User: An exposed proline sits just after a cysteine at this site on a glutaredoxin domain-containing protein from Sporosarcina globispora. How does an 87-residue minibinder meet it?

Target: MKMYTKTVCPKCMVAKSFFDNNDILYEAINLDQNESARDELVSKGFMAAPIVEFEGKYYTNMNEFQELVDQLS

Starting binder: GGDEDEDEDEIERLWREIKKLLEELAEIAKKQGNERLEDFVKRFLEKTERIARNADDPDRREEVIEWLKEAVEALKELLEALKKKKR

Folding the sequences together gives this model.
Amino acid sequence: MKMYTKTVCPKCMVAKSFFDNNDILYEAINLDQNESARDELVSKGFMAAPIVEFEGKYYTNMNEFQELVDQLS
Amino acid sequence: GGDEDEDEDEIERLWREIKKLLEELAEIAKKQGNERLEDFVKRFLEKTERIARNADDPDRREEVIEWLKEAVEALKELLEALKKKKR
């Protein structure tokens, strides 16, 4: 599971806490430090962090993150 | 003086809302024995205080307001998610 983040991102702070609290492991990729990853996500229509990628699917809000945690727990 | 210390200031209003949301989250964390969530609440509060201080610079006021608005949204979503599990 990958989480795409930005350096100045309160929603990213919350998402990280949410997954950490549910003992879900993820790789955090900071889009401000990885232009290749940023460009790829923009080409797919994603503009705002955080974005979670798991098994080729993308999740972008807390309700979707909760559903993902429920499936993995 | 002091009329600018009223609740009309958008940054003060947002900061108060964030504090209230963090207090609700801290209460949930204590009831659940969730130390990670308690630590998150403390870190988020400290970050918010540092962000709010940047508003003293007029060039940074709009970015501070934007950050605080996003923070309120994110904390509300987290709180709602935690409450739904407690049905």

Reply: Every structure and binding effect here is a prediction, with no measurement behind it. That proline, target P10, is surrounded by F44 from the binder's second helix and W67, E70 and A71 from its third. Nearby, binder F40 lies across target M13, V14 and S17, and binder L78 meets target V14 and F18. Binder R36 and E73 form salt bridges with target D23 and K11, respectively.

User: What does E70P/E73R/L78I do to the binder?

Reply: It is predicted to be strongly deleterious. In the parent, meaning the best design so far, these residues touch target P10, K11, V14 and F18, but the variant has no reliable placement. Proline may disrupt the third helix, and R73 would face target K11 with a like charge.

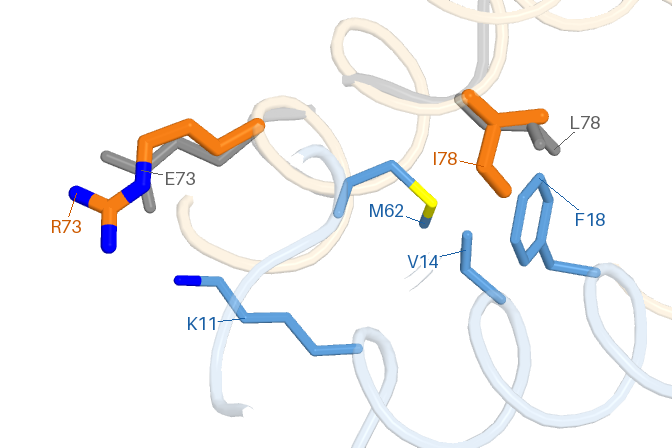
L78I and E73R are laid onto the parent's pose near target K11, V14 and F18, with old side chains gray, new ones orange and target residues blue. These views use one predicted model apiece and draw its polar contacts as dashes; the discussion ignores those that don't recur across predictions.

User: What about R36N/A71E/A74P/E77I?

Reply: Predicted affinity decreases sharply, and no convincing complex emerges. The parent's R36 holds target D23 and the backbone of D20, which a shorter, neutral asparagine probably cannot do. A charge beside target P10 and a proline within the helix are also plausible liabilities.

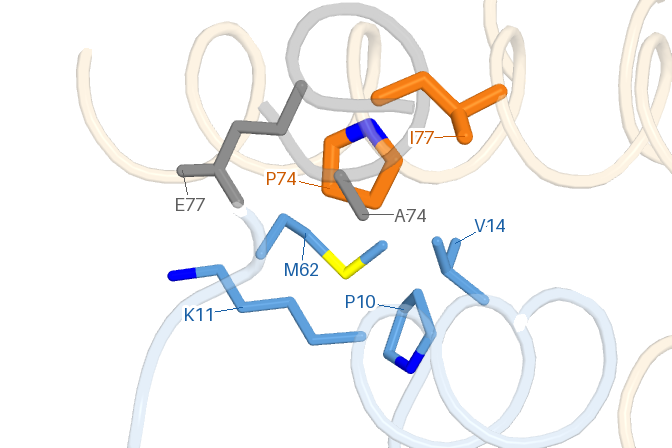
A74P and E77I appear with target K11, V14 and M62.

User: How does F40V/A71D/A74I/A81L fare?

Reply: It is computed to be highly unfavorable, leaving the binding mode uncertain. Valine would cover less of target M13 and V14 than F40 does. The three alanines sit against target P10, K11, V14 and M62, where larger replacements may hold the helix away.

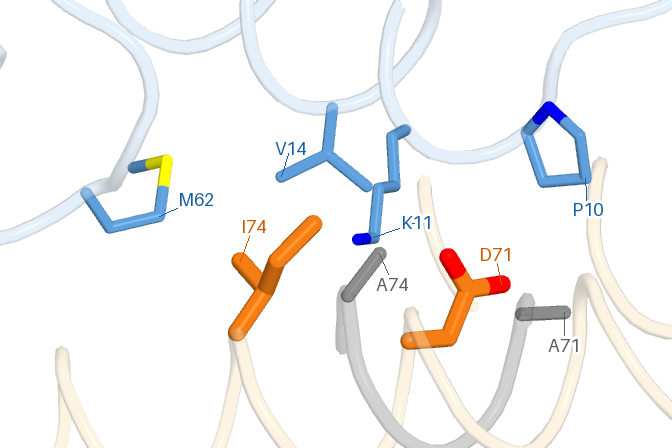
A74I and A71D are shown beside target P10, K11 and V14.

User: And F40Y/A71V/L75Y/E77A?

Reply: This set is predicted to be severely damaging. The new contacts cannot be trusted, so the cause is unclear. It adds a hydroxyl to the ring on target M13 and V14, puts bulk near target P10 and V14, and trims a side chain resting on target M62.

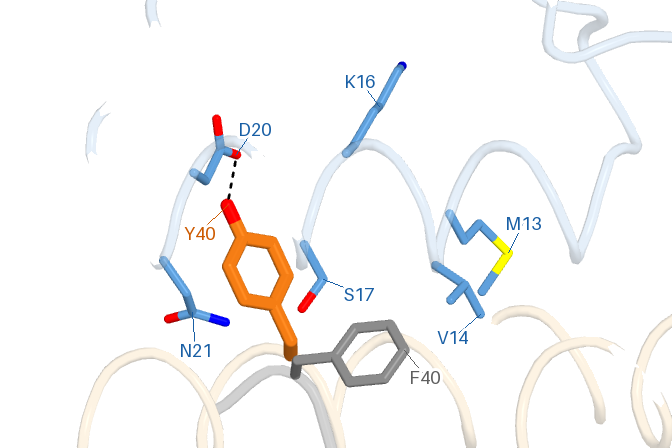
F40Y is drawn with target M13, V14 and S17.

User: What happens with E38M/A74G/E77Q/K84R?

Reply: The design is predicted to be neutral, so the parent stays. Q77 lies on target M62 as glutamate does, suggesting that the charge is dispensable. G74 has less contact with target K11 and V14 than alanine, position 84 still only grazes target N63, and position 38 stays off the interface.

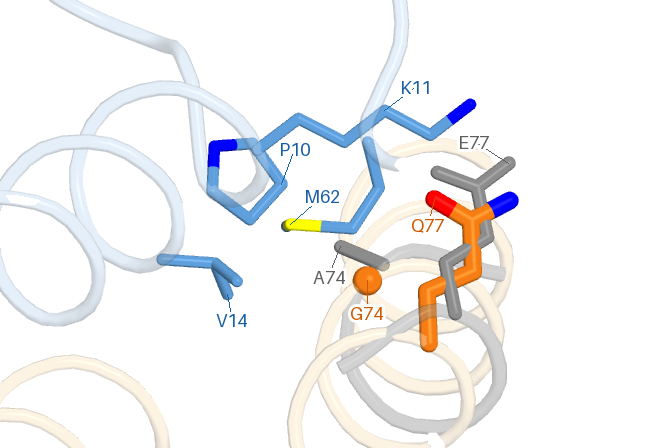
A74G and E77Q appear near target K11, V14 and M62.

User: What about F40W/A74F/K84S/K85L?

Reply: Predicted affinity decreases greatly, with no dependable docked arrangement. The two lysines hardly reach the target in the parent, whereas F40 and A74 both press on target V14. Crowding there by larger aromatics is a reasonable guess.

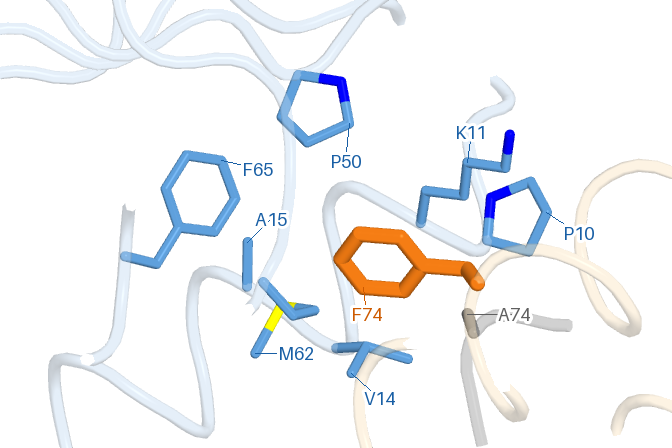
A74F is shown among target P10, K11, V14 and M62.

User: How does R43D/W67Y/E70D compare?

Reply: It is computed to be favorable and becomes the parent. Y67 keeps tryptophan's contact with target P10 and adds V8. D70 touches target K11 as well as P10, perhaps helped by the lysine's opposite charge, and D43 brushes target M13, where arginine has no lasting contact. Their individual shares cannot be separated.

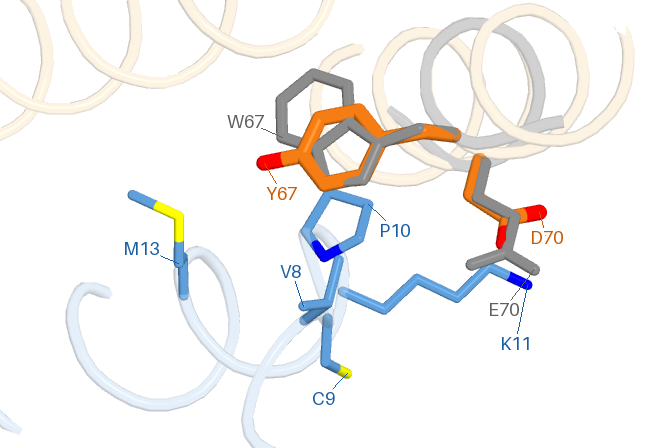
W67Y and E70D are drawn with target V8, P10 and K11.

User: What does F44Y/A71W do?

Reply: The pair is predicted to be strongly deleterious. W71 spreads from target P10 onto M13 and V14, but position 44, which touches all three in the parent, keeps only M13. Binder K47 also loses target M13. The tryptophan seems to gain its contacts at its neighbors' expense.

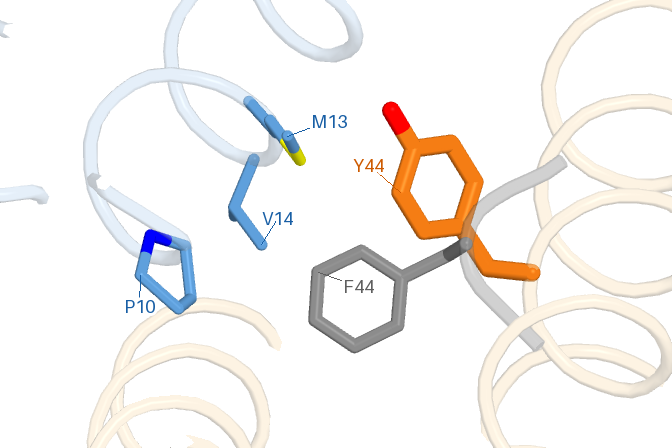
F44Y appears beside target P10, M13 and V14.

User: And L37P/D70N?

Reply: Predicted affinity decreases steeply. Position 37 loses its light touch on target S17 and N21, and proline may distort the second helix. N70 only skims target P10 and K11, possibly because it lacks aspartate's attraction to the lysine.

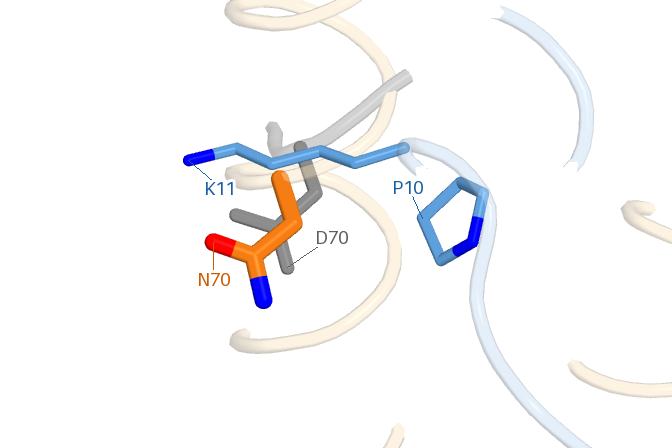
D70N is shown with target P10 and K11.

User: What comes of N34Y/R36I/E77V?

Reply: This design is computed to be very unfavorable. I36 rests on target N21 but gives up arginine's salt bridge to D23 and hydrogen bond to the D20 backbone, probably a poor trade on this polar edge. Y34 loses a faint contact with target N21. V77 still meets target M62, while binder L78 leaves target F18.

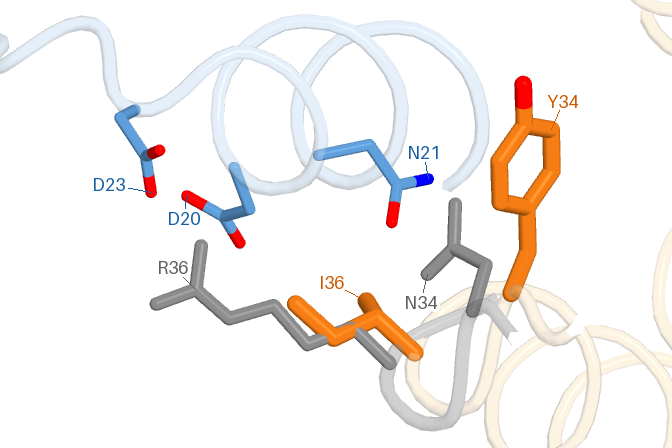
R36I and N34Y are drawn near target D20, N21 and D23.

User: How about F44L/E73D?

Reply: Predicted affinity decreases, though less drastically. Leucine retains target M13 but misses P10 and V14, which the phenyl ring reaches. Aspartate has glutamate's charge yet loses the salt bridge to target K11. Both replacements may simply be too short.

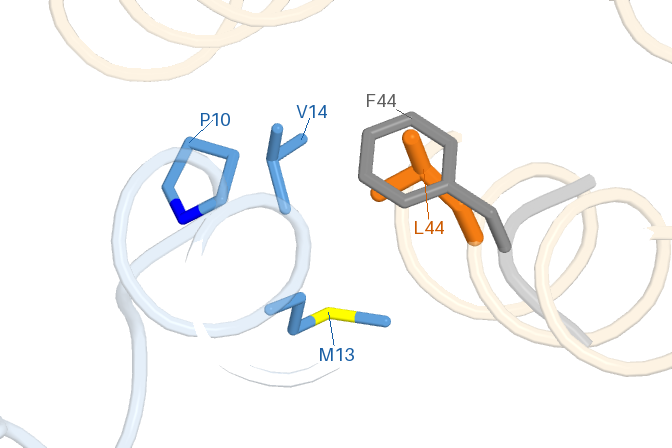
F44L appears with target P10, M13 and V14.

User: What is the effect of F40R/Y67M?

Reply: It is predicted to be highly damaging, and the binder finds no well-defined position. Arginine would bring a charge onto the nonpolar patch of target M13 and V14, while methionine removes the ring lying against target V8 and P10. Either could contribute.

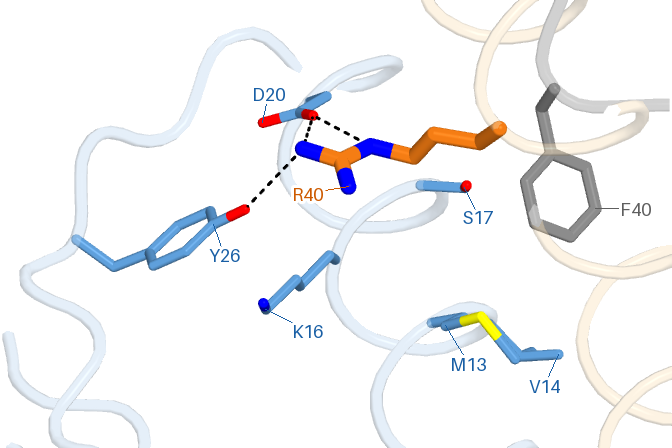
F40R is shown near target M13, V14 and S17.

User: And R36F/E77I/K85R?

Reply: The combination is computed to be strongly unfavorable. R85 keeps lysine's salt bridge to the target's own D70 and adds a hydrogen bond to target N22. I77 stays on target M62, and binder A81 gains target F18. However, F36 merely leans on target S17 and D20 without arginine's polar bonds, and binder E73 packs less against target K11. These losses apparently outweigh the gains.

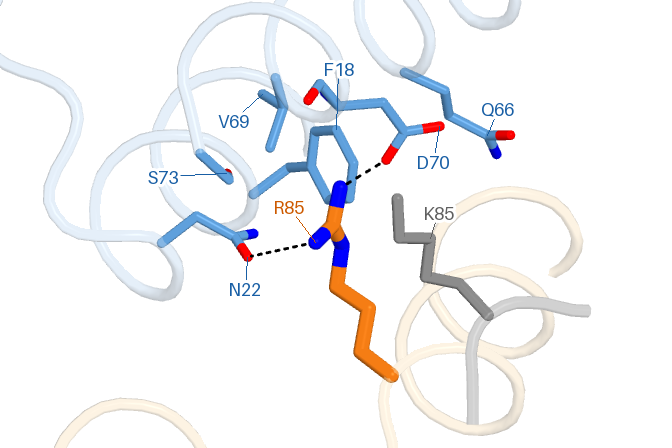
K85R is drawn with target N22, Q66 and D70.

User: What does L78Y do alone?

Reply: Predicted affinity increases, and the mutation is carried forward. Tyrosine preserves leucine's contacts with target V14 and F18, then extends to S17, hydrogen bonding to both its side chain and its backbone. A ring with a polar tip appears well suited to this boundary between nonpolar and polar surface, and here the credit belongs to a single mutation.

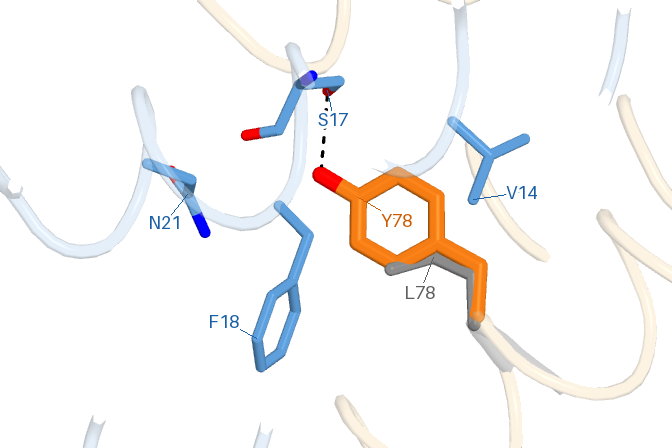
L78Y appears beside target V14, S17 and F18.

User: What about D43Y/Y67M/A71L/L82N?

Reply: It is predicted to be severely deleterious. Y43 settles onto target M13, M67 and L71 keep their predecessors' partners, and N82 loses a glancing contact with target N21. Elsewhere, binder E77 and Y78 gain interactions with target M62, but F44 leaves target P10, E73 packs less on target K11, and Y78 loses its bond to the target S17 backbone. Bulk at 71 may be shifting the interface.

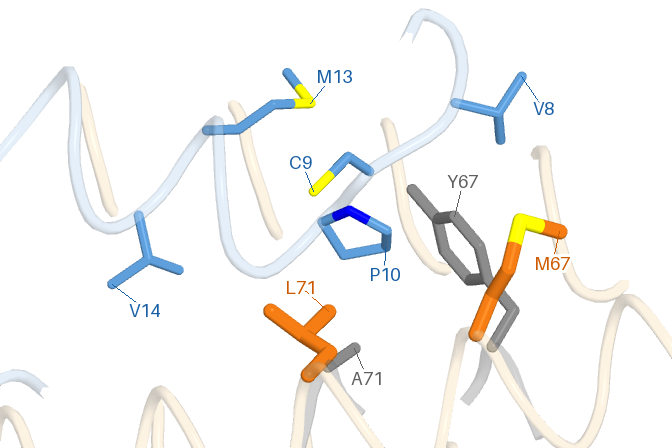
Y67M and A71L are shown with target V8, P10 and M13.

User: How does D9R/E17Q/E66S/Y67W turn out?

Reply: It is predicted to be tolerated, with no real change, and is not kept. The first three positions make no sustained target contact. Tryptophan covers target V8 and P10 as tyrosine does, and binder D70 regains packing on P10. Either ring seems acceptable at 67, which cautions against crediting W67Y alone for the earlier gain.

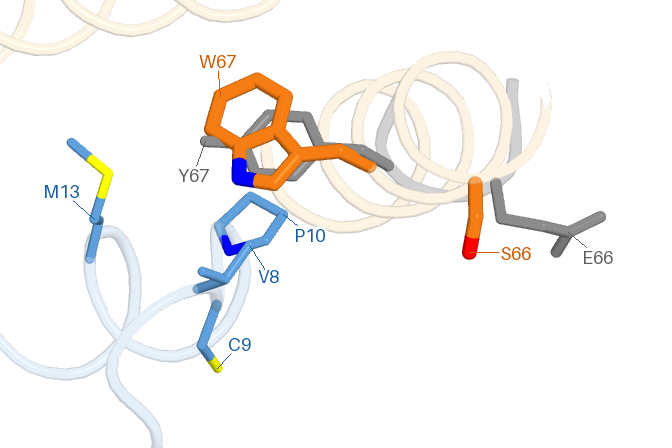
Y67W and E66S are drawn near target V8, C9 and P10.

User: And A74G/K86M?

Reply: This pair is predicted to be beneficial and joins the parent. Glycine lightens the contact with target K11 and V14, binder D70 comes to rest on target P10, and position 86 remains off the target. Removing a methyl group might let the helix settle differently. However, A74G and that D70 contact each also occur in a neutral design, so the contacts do not fully explain the gain.

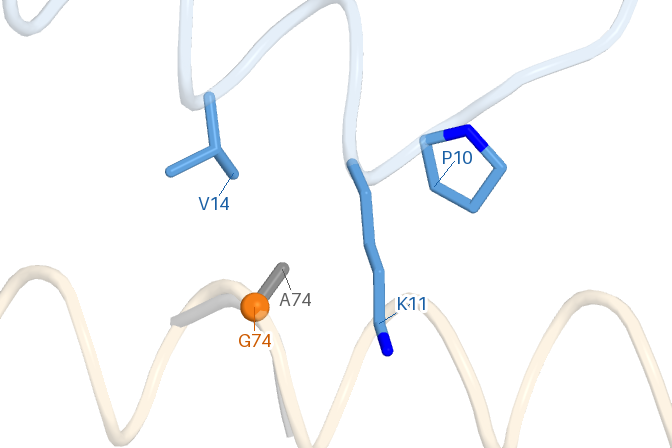
A74G appears with target P10, K11 and V14.

User: What happens with E8L/E35R/A71G/R87Q?

Reply: The design is predicted to be advantageous, and all four mutations are kept. Only position 71 touches the target, with glycine meeting P10 more lightly than alanine. Extra room for that rigid ring would fit the poor results of designs with larger residues here, though the other mutations could act through charge or helix stability.

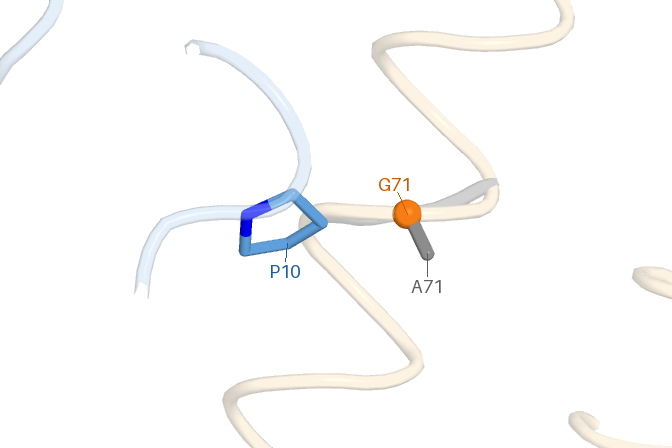
A71G is shown beside target P10.

User: What about F40Y/K85A?

Reply: Predicted affinity decreases sharply. Y40 keeps target S17 but loses M13 and V14, while A85 gives up only faint contacts with target N22 and Q66. The added hydroxyl is the likelier cause, perhaps drawing the ring off the nonpolar patch, although it is not tested alone.

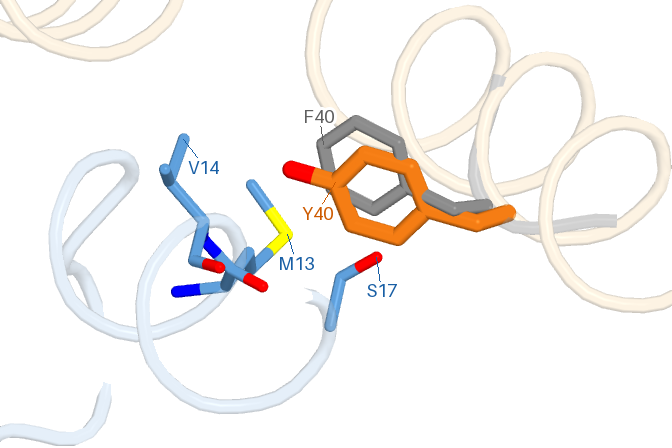
F40Y is drawn beside target M13, V14 and S17.

User: Which design is best overall?

Reply: It is the one carrying E8L/E35R/R43D/W67Y/E70D/A71G/A74G/L78Y/K86M/R87Q. It is computed to be far more favorable than the start, and its interface is modelled with confidence.

Final binder: GGDEDEDLDEIERLWREIKKLLEELAEIAKKQGNRRLEDFVKDFLEKTERIARNADDPDRREEVIEYLKDGVEGLKEYLEALKKKMQ

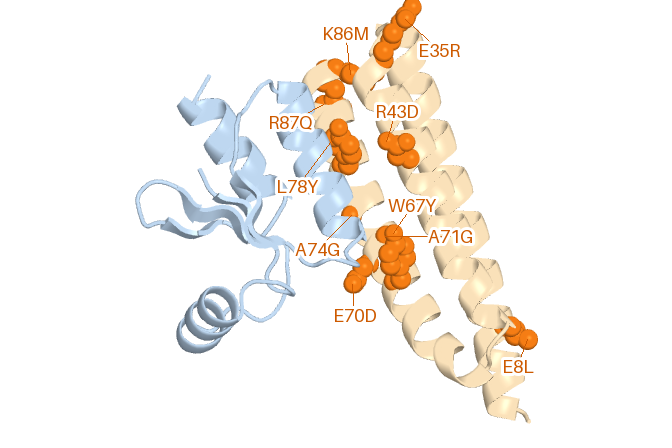
The whole final complex shows the target in pale blue and the binder in pale orange, with side chains that differ from the start as orange spheres.

User: What does this target want from a binder?

Reply: The predictions favor aromatic rings over the target's nonpolar center. That means phenylalanine at binder positions 40 and 44 to cover target P10, M13 and V14, with binder K47 alongside M13, and tyrosine or tryptophan at 67 against target V8 and P10. Tyrosine at 78 has the clearest individual support, combining contact with target V14 and F18 with hydrogen bonds to S17. Between these rings, binder positions 71 and 74 do best when small, with glycine at both in the best design.

At the edges, the predictions favor binder R36 for target D20 and D23, and the acidic D70 and E73 near target K11. Binder N34 hydrogen bonds to target N21, and glutamate or glutamine at 77 suits target M62.

They disfavor proline within the binding helices, anything larger than alanine at 71 or 74, replacing either phenylalanine, and losing the salt bridges at 36 and 73. Most of these warnings come from combined mutations, so they are patterns rather than isolated effects. New contacts tend to bring no predicted benefit when they displace the central ones.